The target here is a DUF6879 domain-containing protein from Actinomycetes, possibly a single domain of a longer chain.

Target sequence: MEPISEEQRDSYFTAYRREALHLETRDIYSTDIERSRFQTWLRGEALDPTAEAEWWRPWFEMMAVNRAAGKTLRRLRVVSEPVTKYIYFEWLDAFNLVQSGEDVRWLPRRRASRLLLPGNDFWMFDSEILTFTHFDGDGHVLDHELTTDPAIVRQCEAAFEAAWDVATPHHEYEPPQA

The binder is an antibody Fv, a VH and a VL, each numbered sequentially along the chain as shown.

Starting design: VH: EVQLVESGGGLIQPGGSLRLSCVVSGFTLSLYPMSWIRQAPGKGLEWVSVIVGSSLIYYADSVKGRFTISRDSSQNTLYLQMNSLRAEDTAVYYCARIYYGDAAWGQGTLVTVSS VL: DIQMTQSPSPLSASVGDRVTITCQASQDIFTQLNWYQQKPGKAPKLLIHDASSLQAGVPSRFSGSGSGTDFTFTISSLQPEDIATYYCQQDLQFPATFGGGTKVEIK

The two are predicted to dock like this:
Amino acid sequence: MEPISEEQRDSYFTAYRREALHLETRDIYSTDIERSRFQTWLRGEALDPTAEAEWWRPWFEMMAVNRAAGKTLRRLRVVSEPVTKYIYFEWLDAFNLVQSGEDVRWLPRRRASRLLLPGNDFWMFDSEILTFTHFDGDGHVLDHELTTDPAIVRQCEAAFEAAWDVATPHHEYEPPQA
Amino acid sequence: EVQLVESGGGLIQPGGSLRLSCVVSGFTLSLYPMSWIRQAPGKGLEWVSVIVGSSLIYYADSVKGRFTISRDSSQNTLYLQMNSLRAEDTAVYYCARIYYGDAAWGQGTLVTVSS
Amino acid sequence: DIQMTQSPSPLSASVGDRVTITCQASQDIFTQLNWYQQKPGKAPKLLIHDASSLQAGVPSRFSGSGSGTDFTFTISSLQPEDIATYYCQQDLQFPATFGGGTKVEIK
């Protein structure tokens, strides 16, 4: 596997030709911007609709181009139930991901015992390019790596599809809270 | 089949209060953003409020502080509590599920605020 | 809030005419724009979502185009049953604001 920068990884979000797959397996992902939006919501304060539109603009713009080109994106979230307030906020955010054209499904971790999932979150593009994201124990991004090794790509794609088949579509999943 | 049925409209004096209900069937209410939209006689459509999940709530500036959106998921019912009503609140009130490529509307309930 | 400006309002046309309604957003909304038809005494009916995607069962004489801030709704050949008020609506951000409406009448 080869190290890649986040900029190099992100270039695939527009360069892929057919299909993107995203596996997310953590209950915590830390970023300054997401934490700020989360902290406002957590305090019970209303999010500013104008600021929210600006936050989502880059993603919606990219997805509009991808959809016009016939490209698809499937997102699978593996979560521990009852969910944390952070995962509940991510579930609220997922209404916008679906609005952008993603197909989003949720998999409670207790239903994943029979599945062989990769240890790390990944993006896969066109069944060819597989990128992993490495996190520290607190959920901060450390680095990324890329592989095109067909054996690893096939193994991760098979794992994704097996989990996808048993995962719950976004509009059928109501996250249980503590 | 998706259905939304509003009720609770009527004639009320200025300063009064009224609670609208919207009973839904054919879908699980808590899994969709749900809106109240109103239309004054002879006028256009005006968004009033939306609720997303259990806790993400927005109001139009014209109703903020006077109207409260809520729901009871066990009864598949959306509510709009309207307090301190004014003549300009006179409208047909619709509940709606408007979300990505789909829209479902109730038939509306008329609220008239008049002396 | 995103302001939506519709024109013309109102509009008179003859049966068979091409009818064009425009909608302008106060800021970039990409393709996040819907078109509704409302007949008197009825709830609005969604005709077009995502600027140009026709809803199932909507006649092909209806079309939409545009992106960014400028959008167009077209009836290629006006029919008597198309007498209604038409609204654009952005759904990029809450509140999901509407245009002022265009009442289409037969001459």
């Amino acid at each position: 596997m080869e190290p890649i920068s986040e900029e190099q990884r992100d270039s695939y979000f527009t360069a892929y030709r057919r299909e993107a797959l995203h596996l997310e397996t953590r209950d915590i992902y830390s970023t300054d911007i997401e934490r700020s939006r989360f902290q406002t919501w957590l305090r019970g304060e209303a999010l500013d609709p104008t600021a929210e539109a600006e936050w989502w603009r880059p993603w919606f713009e990219m997805m509009a181009v991808n959809r016009a080109a016939g490209k698809t994106l499937r997102r699978l979230r593996v979560v521990s139930e009852p969910v944390t307030k952070y995962i509940y906020f991510e579930w609220l955010d997922a209404f916008n991901l679906v609005q952008s054209g993603e197909d989003v499904r949720w998999l409670p971790r207790r239903r994943a015992s029979r599945l062989l999932l990769p240890g790390n979150d990944f993006w896969m593009f066109d069944s060819e390019i597989l990128t992993f994201t490495h996190f520290d124990g607190d959920g901060h991004v450390l680095d990324h790596e890329l592989t095109t090794d067909p054996a690893i790509v096939r193994q991760c794609e098979a794992a994704f599809e097996a989990a996808w088949d048993v995962a719950t579509p976004h509009h059928e999943y109501e996250p249980p809270q503590a | 089949e998706v259905q939304l049925v509003e009720s609770g409209g009527g004639l009320i004096q200025p300063g009064g209060s009224l609670r609208l209900s919207c009973v839904v069937s054919g879908f699980t209410l808590s899994l969709y953003p749900m809106s109240w939209i109103r239309q004054a006689p002879g006028k256009g459509l005006e968004w009033v409020s939306v609720i997303v999940g259990s806790s993400l709530i927005y109001y139009a500036d014209s109703v903020k502080g006077r109207f409260t959106i809520s729901r009871d998921s066990s009864q598949n019912t959306l509510y709009l509590q309207m307090n301190s009503l004014r003549a300009e609140d006179t409208a047909v009130y619709y509940c709606a599920r408007i979300y990505y490529g789909d829209a479902a509307w109730g038939q509306g309930t008329l609220v008239t605020v008049s002396s | 809030d995103i302001q939506m400006t519709q024109s013309p309002s109102p509009l008179s046309a003859s049966v068979g005419d091409r009818v064009t309604i425009t909608c302008q957003a106060s800021q970039d909304i990409f393709t996040q724009l819907n078109w509704y038809q409302q007949k008197p005494g009825k709830a609005p009916k969604l005709l077009i979502h995502d600027a140009s995607s026709l809803q199932a069962g909507v006649p092909s004489r209806f079309s939409g185009s545009g992106s960014g801030t400028d959008f167009t709704f077209t009836i290629s050949s006006l029919q008597p049953e198309d007498i209604a008020t038409y609204y654009c609506q952005q759904d990029l951000q809450f509140p999901a604001t509407f245009g002022g409406g265009t009442k289409v009448e037969i001459k």

In the starting model, the Fv sits on a largely helical surface of the target. VH CDR-H1 reaches the loop at His171 to Glu174, with Leu31 lying against it. CDR-H2 spans Trp41, Pro49 and Tyr88 through Ser55, Tyr58 and Ser54, while CDR-H3 places Tyr99 and Tyr100 around Phe95, Val98 and Gln99. On the other side, VL Phe30 and Leu92 cover target Phe60, VL Asp50 forms a salt bridge with Arg67, and VL Gln93 rests on Ala53. Every structure and every binding outcome below is a computer model's estimate, not a laboratory measurement, so whether any of these designs really binds is unknown. Each round changes the running best, which at the outset is this starting design.

## Round 1: VL D91F

VL Asp91, in CDR-L3, hydrogen-bonds to target Gln99. The substitution puts phenylalanine there.

The D91F variant shows poorer predicted binding than the running best, so Asp91 stays. The model gives no reliable placement for Phe91. A likely reason is that phenylalanine cannot replace a polar partner for Gln99.

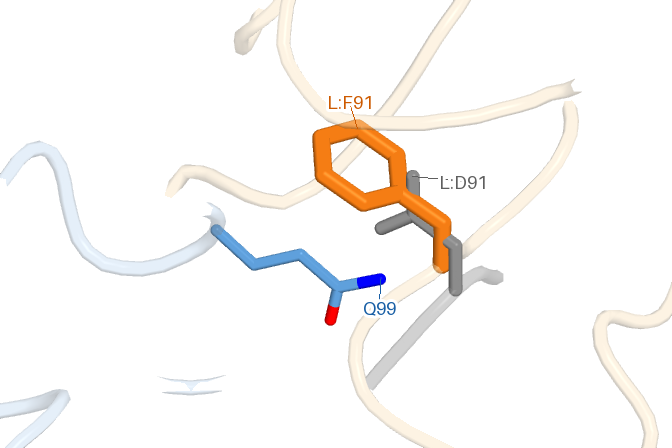
Close-up of VL D91F near target Gln99, with the old side chain in gray, the new one in orange and the target's residues in blue. Here and below, any dashes link polar atoms that lie close in one sampled model; some don't hold up in repeat predictions, and the text doesn't count them.

## Round 2: VH G53R

VH Gly53 sits in CDR-H2, making only slight contact with target Tyr88, Trp91 and Leu92. Arginine brings a long, charged side chain to this spot.

The G53R variant — drop; it is predicted to bind the target much worse than the running best, which keeps Gly53. Where Arg53 would settle is unclear. Glycine has no side chain, so the bulk of arginine probably has little room so close to the target.

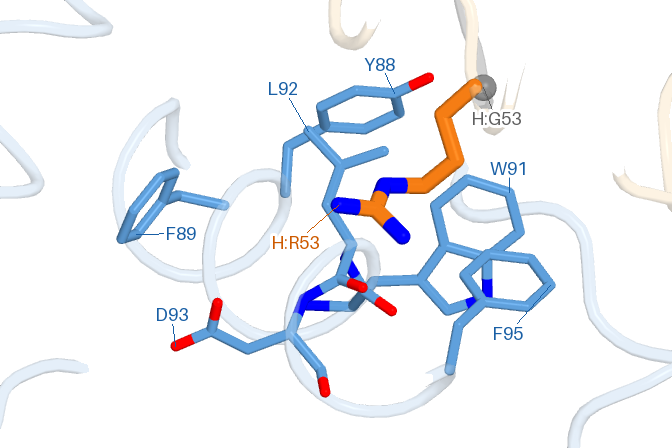
Close-up of VH G53R, laid onto the earlier design's pose, with target Tyr88, Trp91 and Leu92 among the residues drawn.

## Round 3: VH Y32P

VH Tyr32, in CDR-H1, lies against target His171. Proline replaces it.

Following Y32P, this binder is expected to bind the target less tightly than the running best, and Tyr32 is retained. The new contacts cannot be read with confidence. Proline is smaller and not aromatic, so it probably offers His171 less surface.

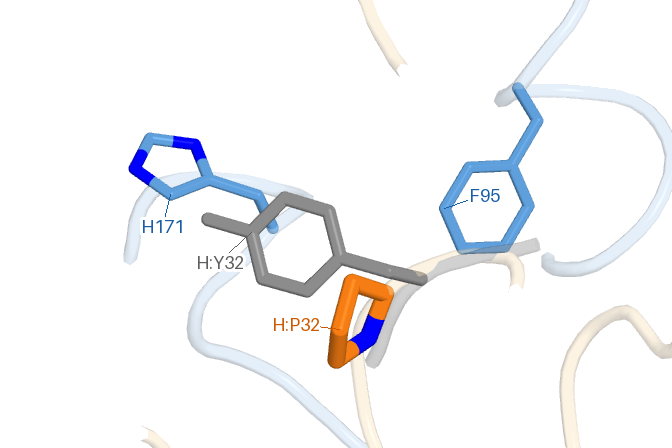
Close-up of VH Y32P, with target Phe95 and His171.

## Round 4: VL F30D

VL Phe30, in CDR-L1, covers target Arg57, Phe60 and Glu61, a patch that mixes an aromatic ring with both charges. The substitution is to aspartate.

The F30D variant shows poorer predicted binding, and the running best is unchanged. No dependable position emerges for Asp30. Although Arg57 is nearby, a small charged group probably cannot make up for the apolar surface lost against Phe60.

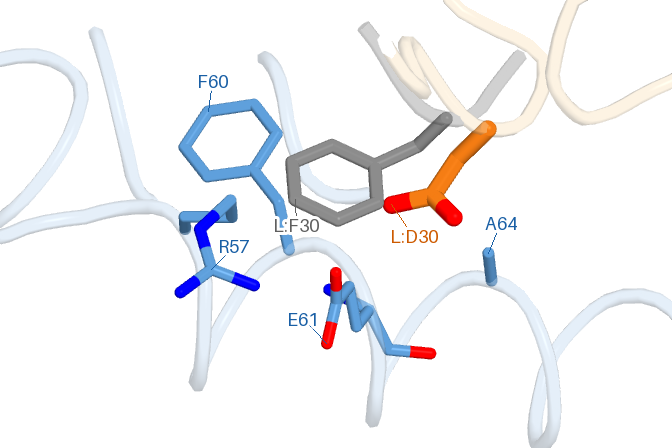
Close-up of VL F30D, with target Arg57, Phe60, Glu61 and Ala64.

## Round 5: VH Y99D

VH Tyr99, in CDR-H3, lies against target Phe95, Val98 and His171, and its side chain also hydrogen-bonds to the backbone of Phe95. Aspartate takes its place.

The Y99D variant — drop; the model expects it to bind the target far worse than the running best, so Tyr99 remains. The model is unsure how Asp99 would sit. A short, charged side chain is probably a poor match for Phe95 and Val98, which are both apolar.

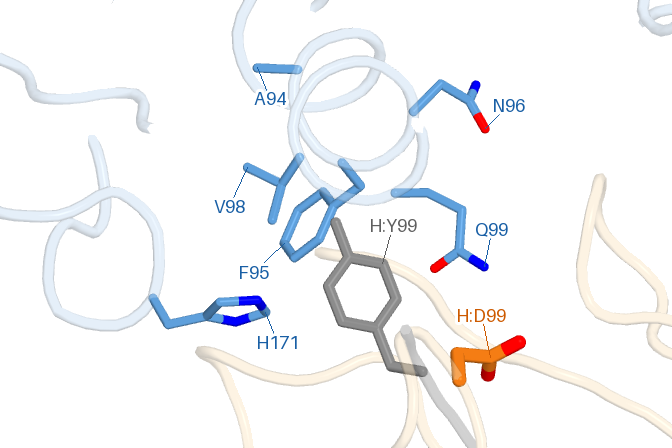
Close-up of VH Y99D, with target Phe95, Val98, Gln99 and His171 among the residues drawn.

## Round 6: VH Y58R

VH Tyr58, near the end of CDR-H2, rests on target Pro49. Arginine is substituted for it.

Following Y58R, this binder is predicted to bind the target much less tightly than the running best, which keeps Tyr58. No trustworthy contacts can be assigned to Arg58. The likeliest loss is the tyrosine ring, whose flat face suits a proline better than a charged chain does.

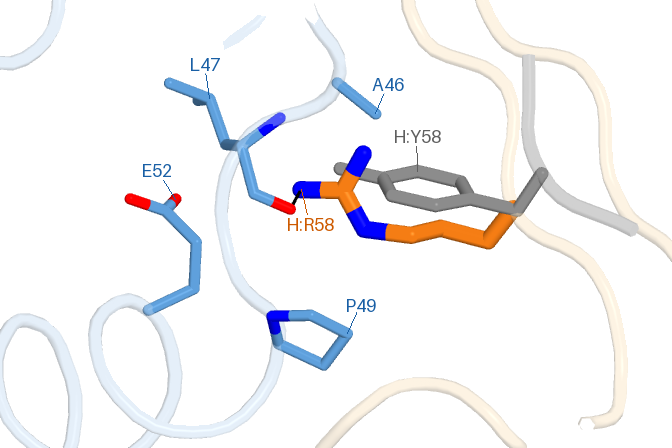
Close-up of VH Y58R, with target Ala46, Leu47, Pro49 and Glu52.

## Round 7: VH S54Y/Y58L/Y99V

Three VH positions change at once. Ser54 hydrogen-bonds to target Tyr88 through both its side chain and its backbone, Tyr58 rests on Pro49, and Tyr99 covers Phe95, Val98 and His171. They become tyrosine, leucine and valine.

The S54Y/Y58L/Y99V variant shows far poorer predicted binding, and none of the three is carried forward. The new side chains have no confident placement. Bulk arrives at Ser54 while two tyrosine rings are lost, and either could plausibly hurt; the round cannot say which matters most.

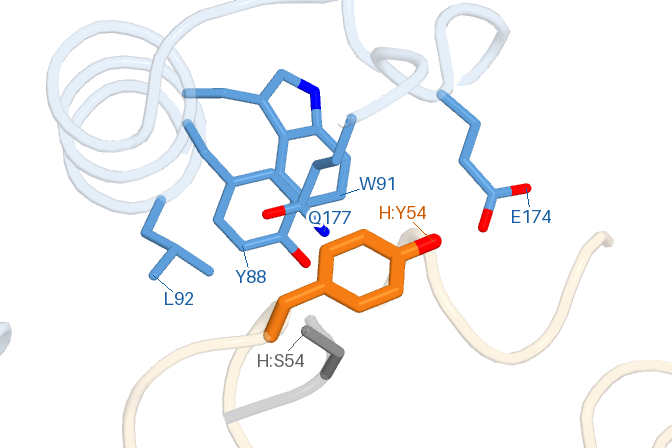
Close-up of VH S54Y, laid onto the earlier design's pose, with target Tyr88, Trp91, Leu92, Glu174 and Gln177.

## Round 8: VL F30R

This round returns to VL Phe30, still covering target Arg57, Phe60 and Glu61 in the running best. The incoming residue is arginine.

The F30R variant — drop; it is predicted to bind the target far worse than the running best, and Phe30 stays. Arg30's own contacts remain unresolved. Arginine could in principle pair with Glu61, but it also brings positive charge towards Arg57 and gives up the aromatic ring beside Phe60.

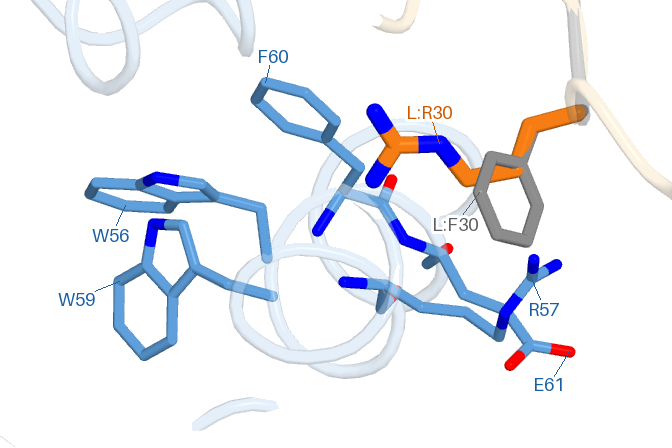
Close-up of VL F30R, laid onto the earlier design's pose, with target Trp56, Arg57, Phe60 and Glu61 among the residues drawn.

## Round 9: VH Y99L

VH Tyr99 is again the site, with its contacts to target Phe95, Val98 and His171 and its hydrogen bond to the Phe95 backbone. Leucine keeps the position apolar but is shorter.

Following Y99L, this binder is expected to bind the target far less tightly than the running best, so tyrosine is kept. The model does not commit to a position for Leu99. Being apolar is evidently not enough in this setting, perhaps because leucine cannot reach as far across the target.

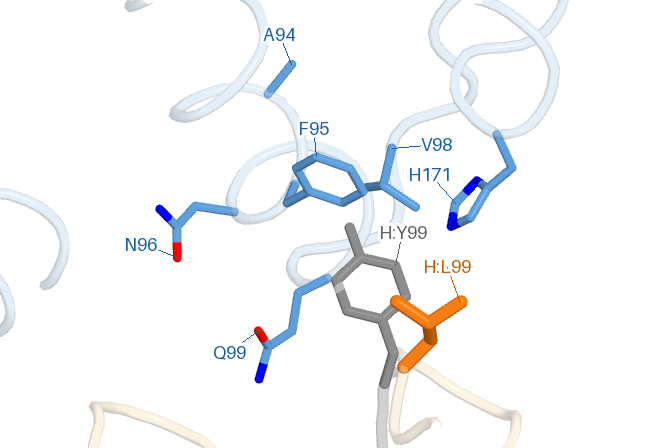
Close-up of VH Y99L, with target Phe95, Val98, Gln99 and His171 among the residues drawn.

## Round 10: VL Q93F

VL Gln93, in CDR-L3, rests on target Ala53. Phenylalanine replaces it.

The Q93F variant shows better predicted binding and becomes the running best. Phe93 still covers Ala53 and now also reaches Trp56 and Phe60. Elsewhere, VH Tyr58 gains contact with Leu47 and a hydrogen bond to Glu52, and the VH Ser55 backbone hydrogen-bonds to Trp41. A large aromatic side chain probably suits this apolar, partly aromatic patch better than a polar amide.

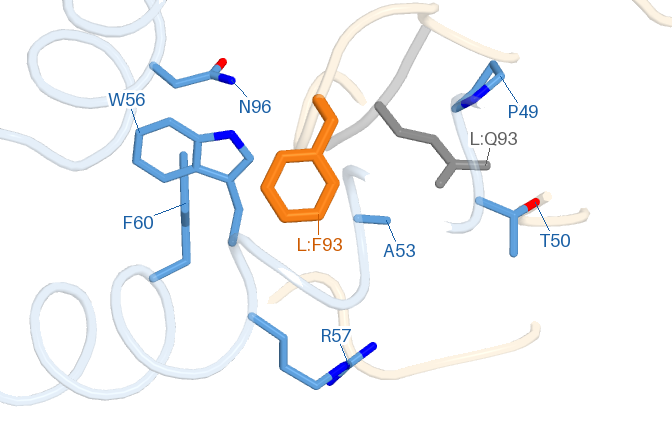
Close-up of VL Q93F, with target Ala53, Trp56 and Phe60 among the residues drawn.

## Round 11: VL Q32K

VL Gln32, in CDR-L1, hydrogen-bonds through its side chain to the backbone of target Gln99. Lysine is substituted, with target Arg67 close by.

The Q32K variant — keeper; it is predicted to bind the target far better than the previous running best, and it takes over that role. Lys32 keeps the hydrogen bond but places a positive charge near Arg67, while VH Tyr58 loses its hydrogen bond to Glu52 and VL Pro95 its contact with Pro49. These contacts do not explain the large predicted gain.

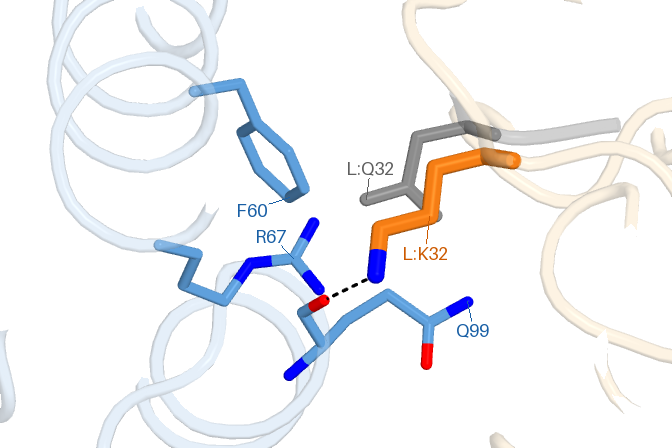
Close-up of VL Q32K, with target Phe60, Arg67 and Gln99.

## Round 12: VL T31D

VL Thr31, next to Lys32 in CDR-L1, has no steady contact with the target. Aspartate takes its place.

Following T31D, this binder is predicted to bind the target more tightly than the running best, and it becomes the new one. Asp31 forms a salt bridge with target Arg67. Opposite charges attract, which is the likely source of the gain, and the new acid may also offset the neighboring lysine.

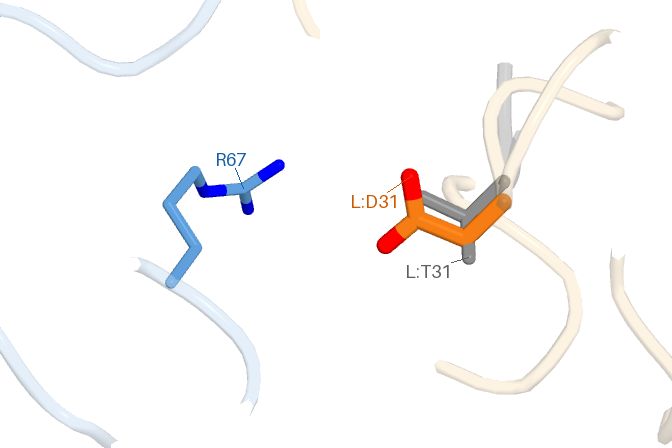
Close-up of VL T31D, with target Arg67.

## Round 13: VH V52Y with VL K32F/L92F

VH Val52 touches target Phe95, VL Lys32 hydrogen-bonds to the Gln99 backbone, and VL Leu92 covers Phe60. The substitutions are to tyrosine, phenylalanine and phenylalanine.

The V52Y/K32F/L92F variant shows poorer predicted binding, and the running best stands. Tyr52 and Phe92 keep the contacts of the residues they replace, whereas Phe32 lies against Arg67 and lacks the hydrogen bond to Gln99. Some contacts appear around Trp41 and Glu52, while others at Tyr88, Val98 and Arg57 disappear. Losing the lysine's polar contact may contribute, but the three changes cannot be separated.

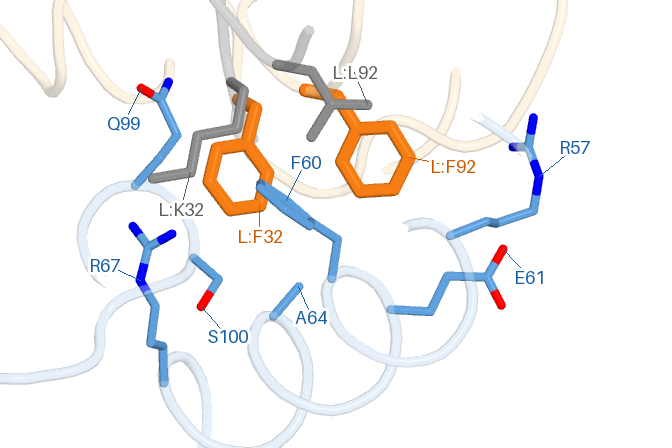
Close-up of VL K32F and L92F, with target Arg57, Phe60, Arg67 and Gln99 among the residues drawn.

## Round 14: VH L31S

VH Leu31, in CDR-H1, covers target His171, Glu172 and Glu174. Serine replaces it.

The L31S variant — drop; it is predicted to bind the target far worse than the running best, which retains Leu31. Ser31 does gain hydrogen bonds with His171, yet it no longer covers Glu172 or Glu174. The loss of leucine's larger apolar surface probably outweighs those polar gains.

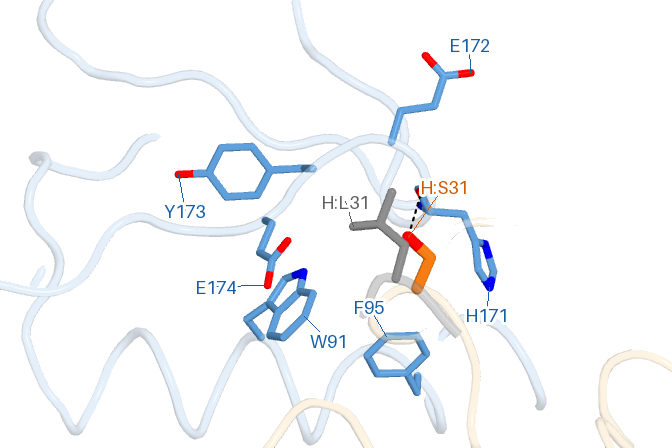
Close-up of VH L31S, with target His171, Glu172, Tyr173 and Glu174 among the residues drawn.

## Round 15: VH L29F/Y99M with VL P95Y

VH Leu29 and VL Pro95 have no steady target contact in the running best. VH Tyr99 covers target Phe95 and Val98 and hydrogen-bonds to the Phe95 backbone. The three become phenylalanine, methionine and tyrosine.

Following L29F/Y99M/P95Y, this binder is expected to bind the target more tightly than the running best, and all three substitutions are carried forward. Phe29 still makes no steady contact, Met99 covers Phe95 and Gln99, and Tyr95 rests on Pro49. VH Tyr100 and VL Phe94 also gain contact with Phe95. The added aromatic contact at Pro49 may help, but no single substitution can be credited.

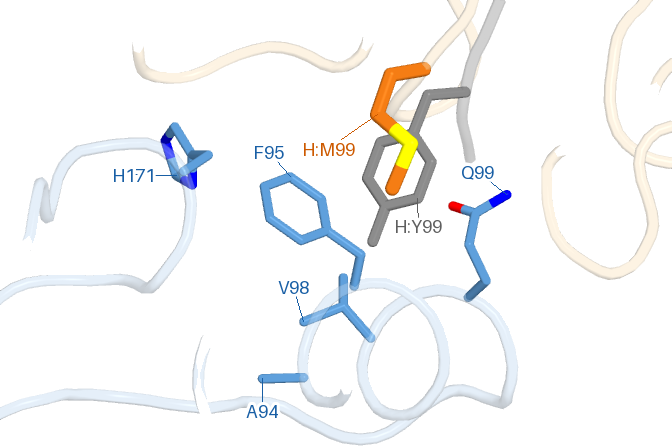
Close-up of VH Y99M, with target Phe95, Val98, Gln99 and His171 among the residues drawn.

## Round 16: VL Y95R

VL Tyr95, in CDR-L3, rests on target Pro49. Arginine is substituted for it.

The Y95R variant shows essentially unchanged predicted binding, so the running best keeps Tyr95. Arg95 also lies against Pro49. Both side chains are long enough to cover the proline, which may be why the exchange matters so little.

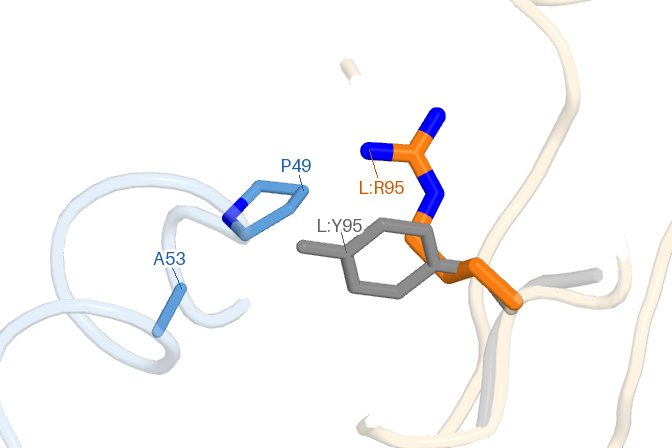
Close-up of VL Y95R, with target Pro49 and Ala53.

## Round 17: VL Q27D

VL Gln27, in CDR-L1, hydrogen-bonds to target Arg57. Aspartate takes its place.

The Q27D variant — no gain, no loss; its predicted binding is about the same as the running best's, and Gln27 stays. Asp27 exchanges the hydrogen bond for a salt bridge with Arg57. One polar contact probably stands in for the other.

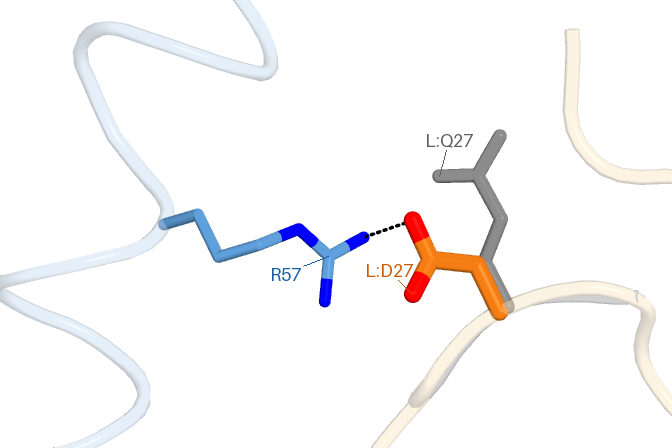
Close-up of VL Q27D, with target Arg57.

## The final design and what this target wants

The overall best is the design from round 15, carrying VH L29F/Y99M and VL T31D/Q32K/Q93F/P95Y. Its predicted binding is far better than the starting design's.

Final design: VH: EVQLVESGGGLIQPGGSLRLSCVVSGFTFSLYPMSWIRQAPGKGLEWVSVIVGSSLIYYADSVKGRFTISRDSSQNTLYLQMNSLRAEDTAVYYCARIMYGDAAWGQGTLVTVSS VL: DIQMTQSPSPLSASVGDRVTITCQASQDIFDKLNWYQQKPGKAPKLLIHDASSLQAGVPSRFSGSGSGTDFTFTISSLQPEDIATYYCQQDLFFYATFGGGTKVEIK

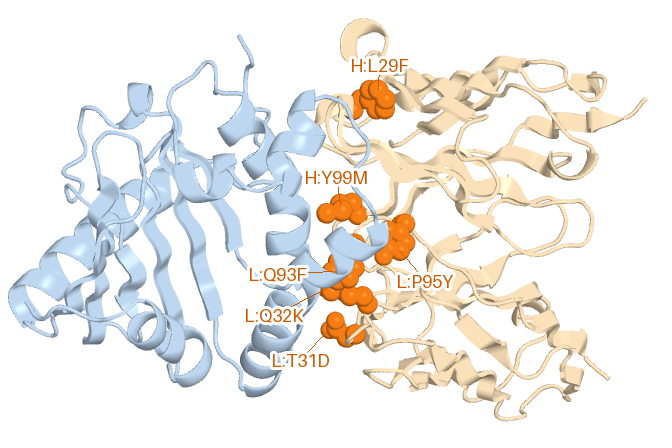
The whole final complex, with the target in pale blue, the binder in pale orange and the side chains that differ from the start shown as orange spheres.

The predictions favor apolar and aromatic side chains over the target's helical surface. VL position 30 wants phenylalanine against Phe60, since both an acid and a base there are predicted to weaken binding. VL position 93 also favors phenylalanine, which spans Ala53, Trp56 and Phe60. VH position 31 wants leucine beside the 172 to 174 loop, where serine's hydrogen bonds are no substitute.

At VH 58, tyrosine suits Leu47 and Pro49; arginine is predicted to be costly, and leucine has appeared only in a losing combination. VH 99 is subtler. Aspartate and leucine do badly alone and valine does badly in company, while methionine appears in a winning combination, so a long side chain over Phe95 seems useful, though methionine's own effect is unknown.

Charge pays where it meets its opposite: an acid at VL 31 answers Arg67. Near Arg57, VL 27 accepts either glutamine or aspartate. Lysine at VL 32 is strongly favored over glutamine despite sitting near Arg67, for reasons the contacts leave open. VL 91 should stay aspartate rather than become phenylalanine, given its starting contact with Gln99.

The predictions also advise against bulk at VH Gly53, and against proline in place of VH Tyr32. VH Ser54 is worth keeping for its hydrogen bonds to Tyr88, although its replacement was tried only alongside other changes. VL 95 is more forgiving, with tyrosine and arginine predicted to serve equally well over Pro49.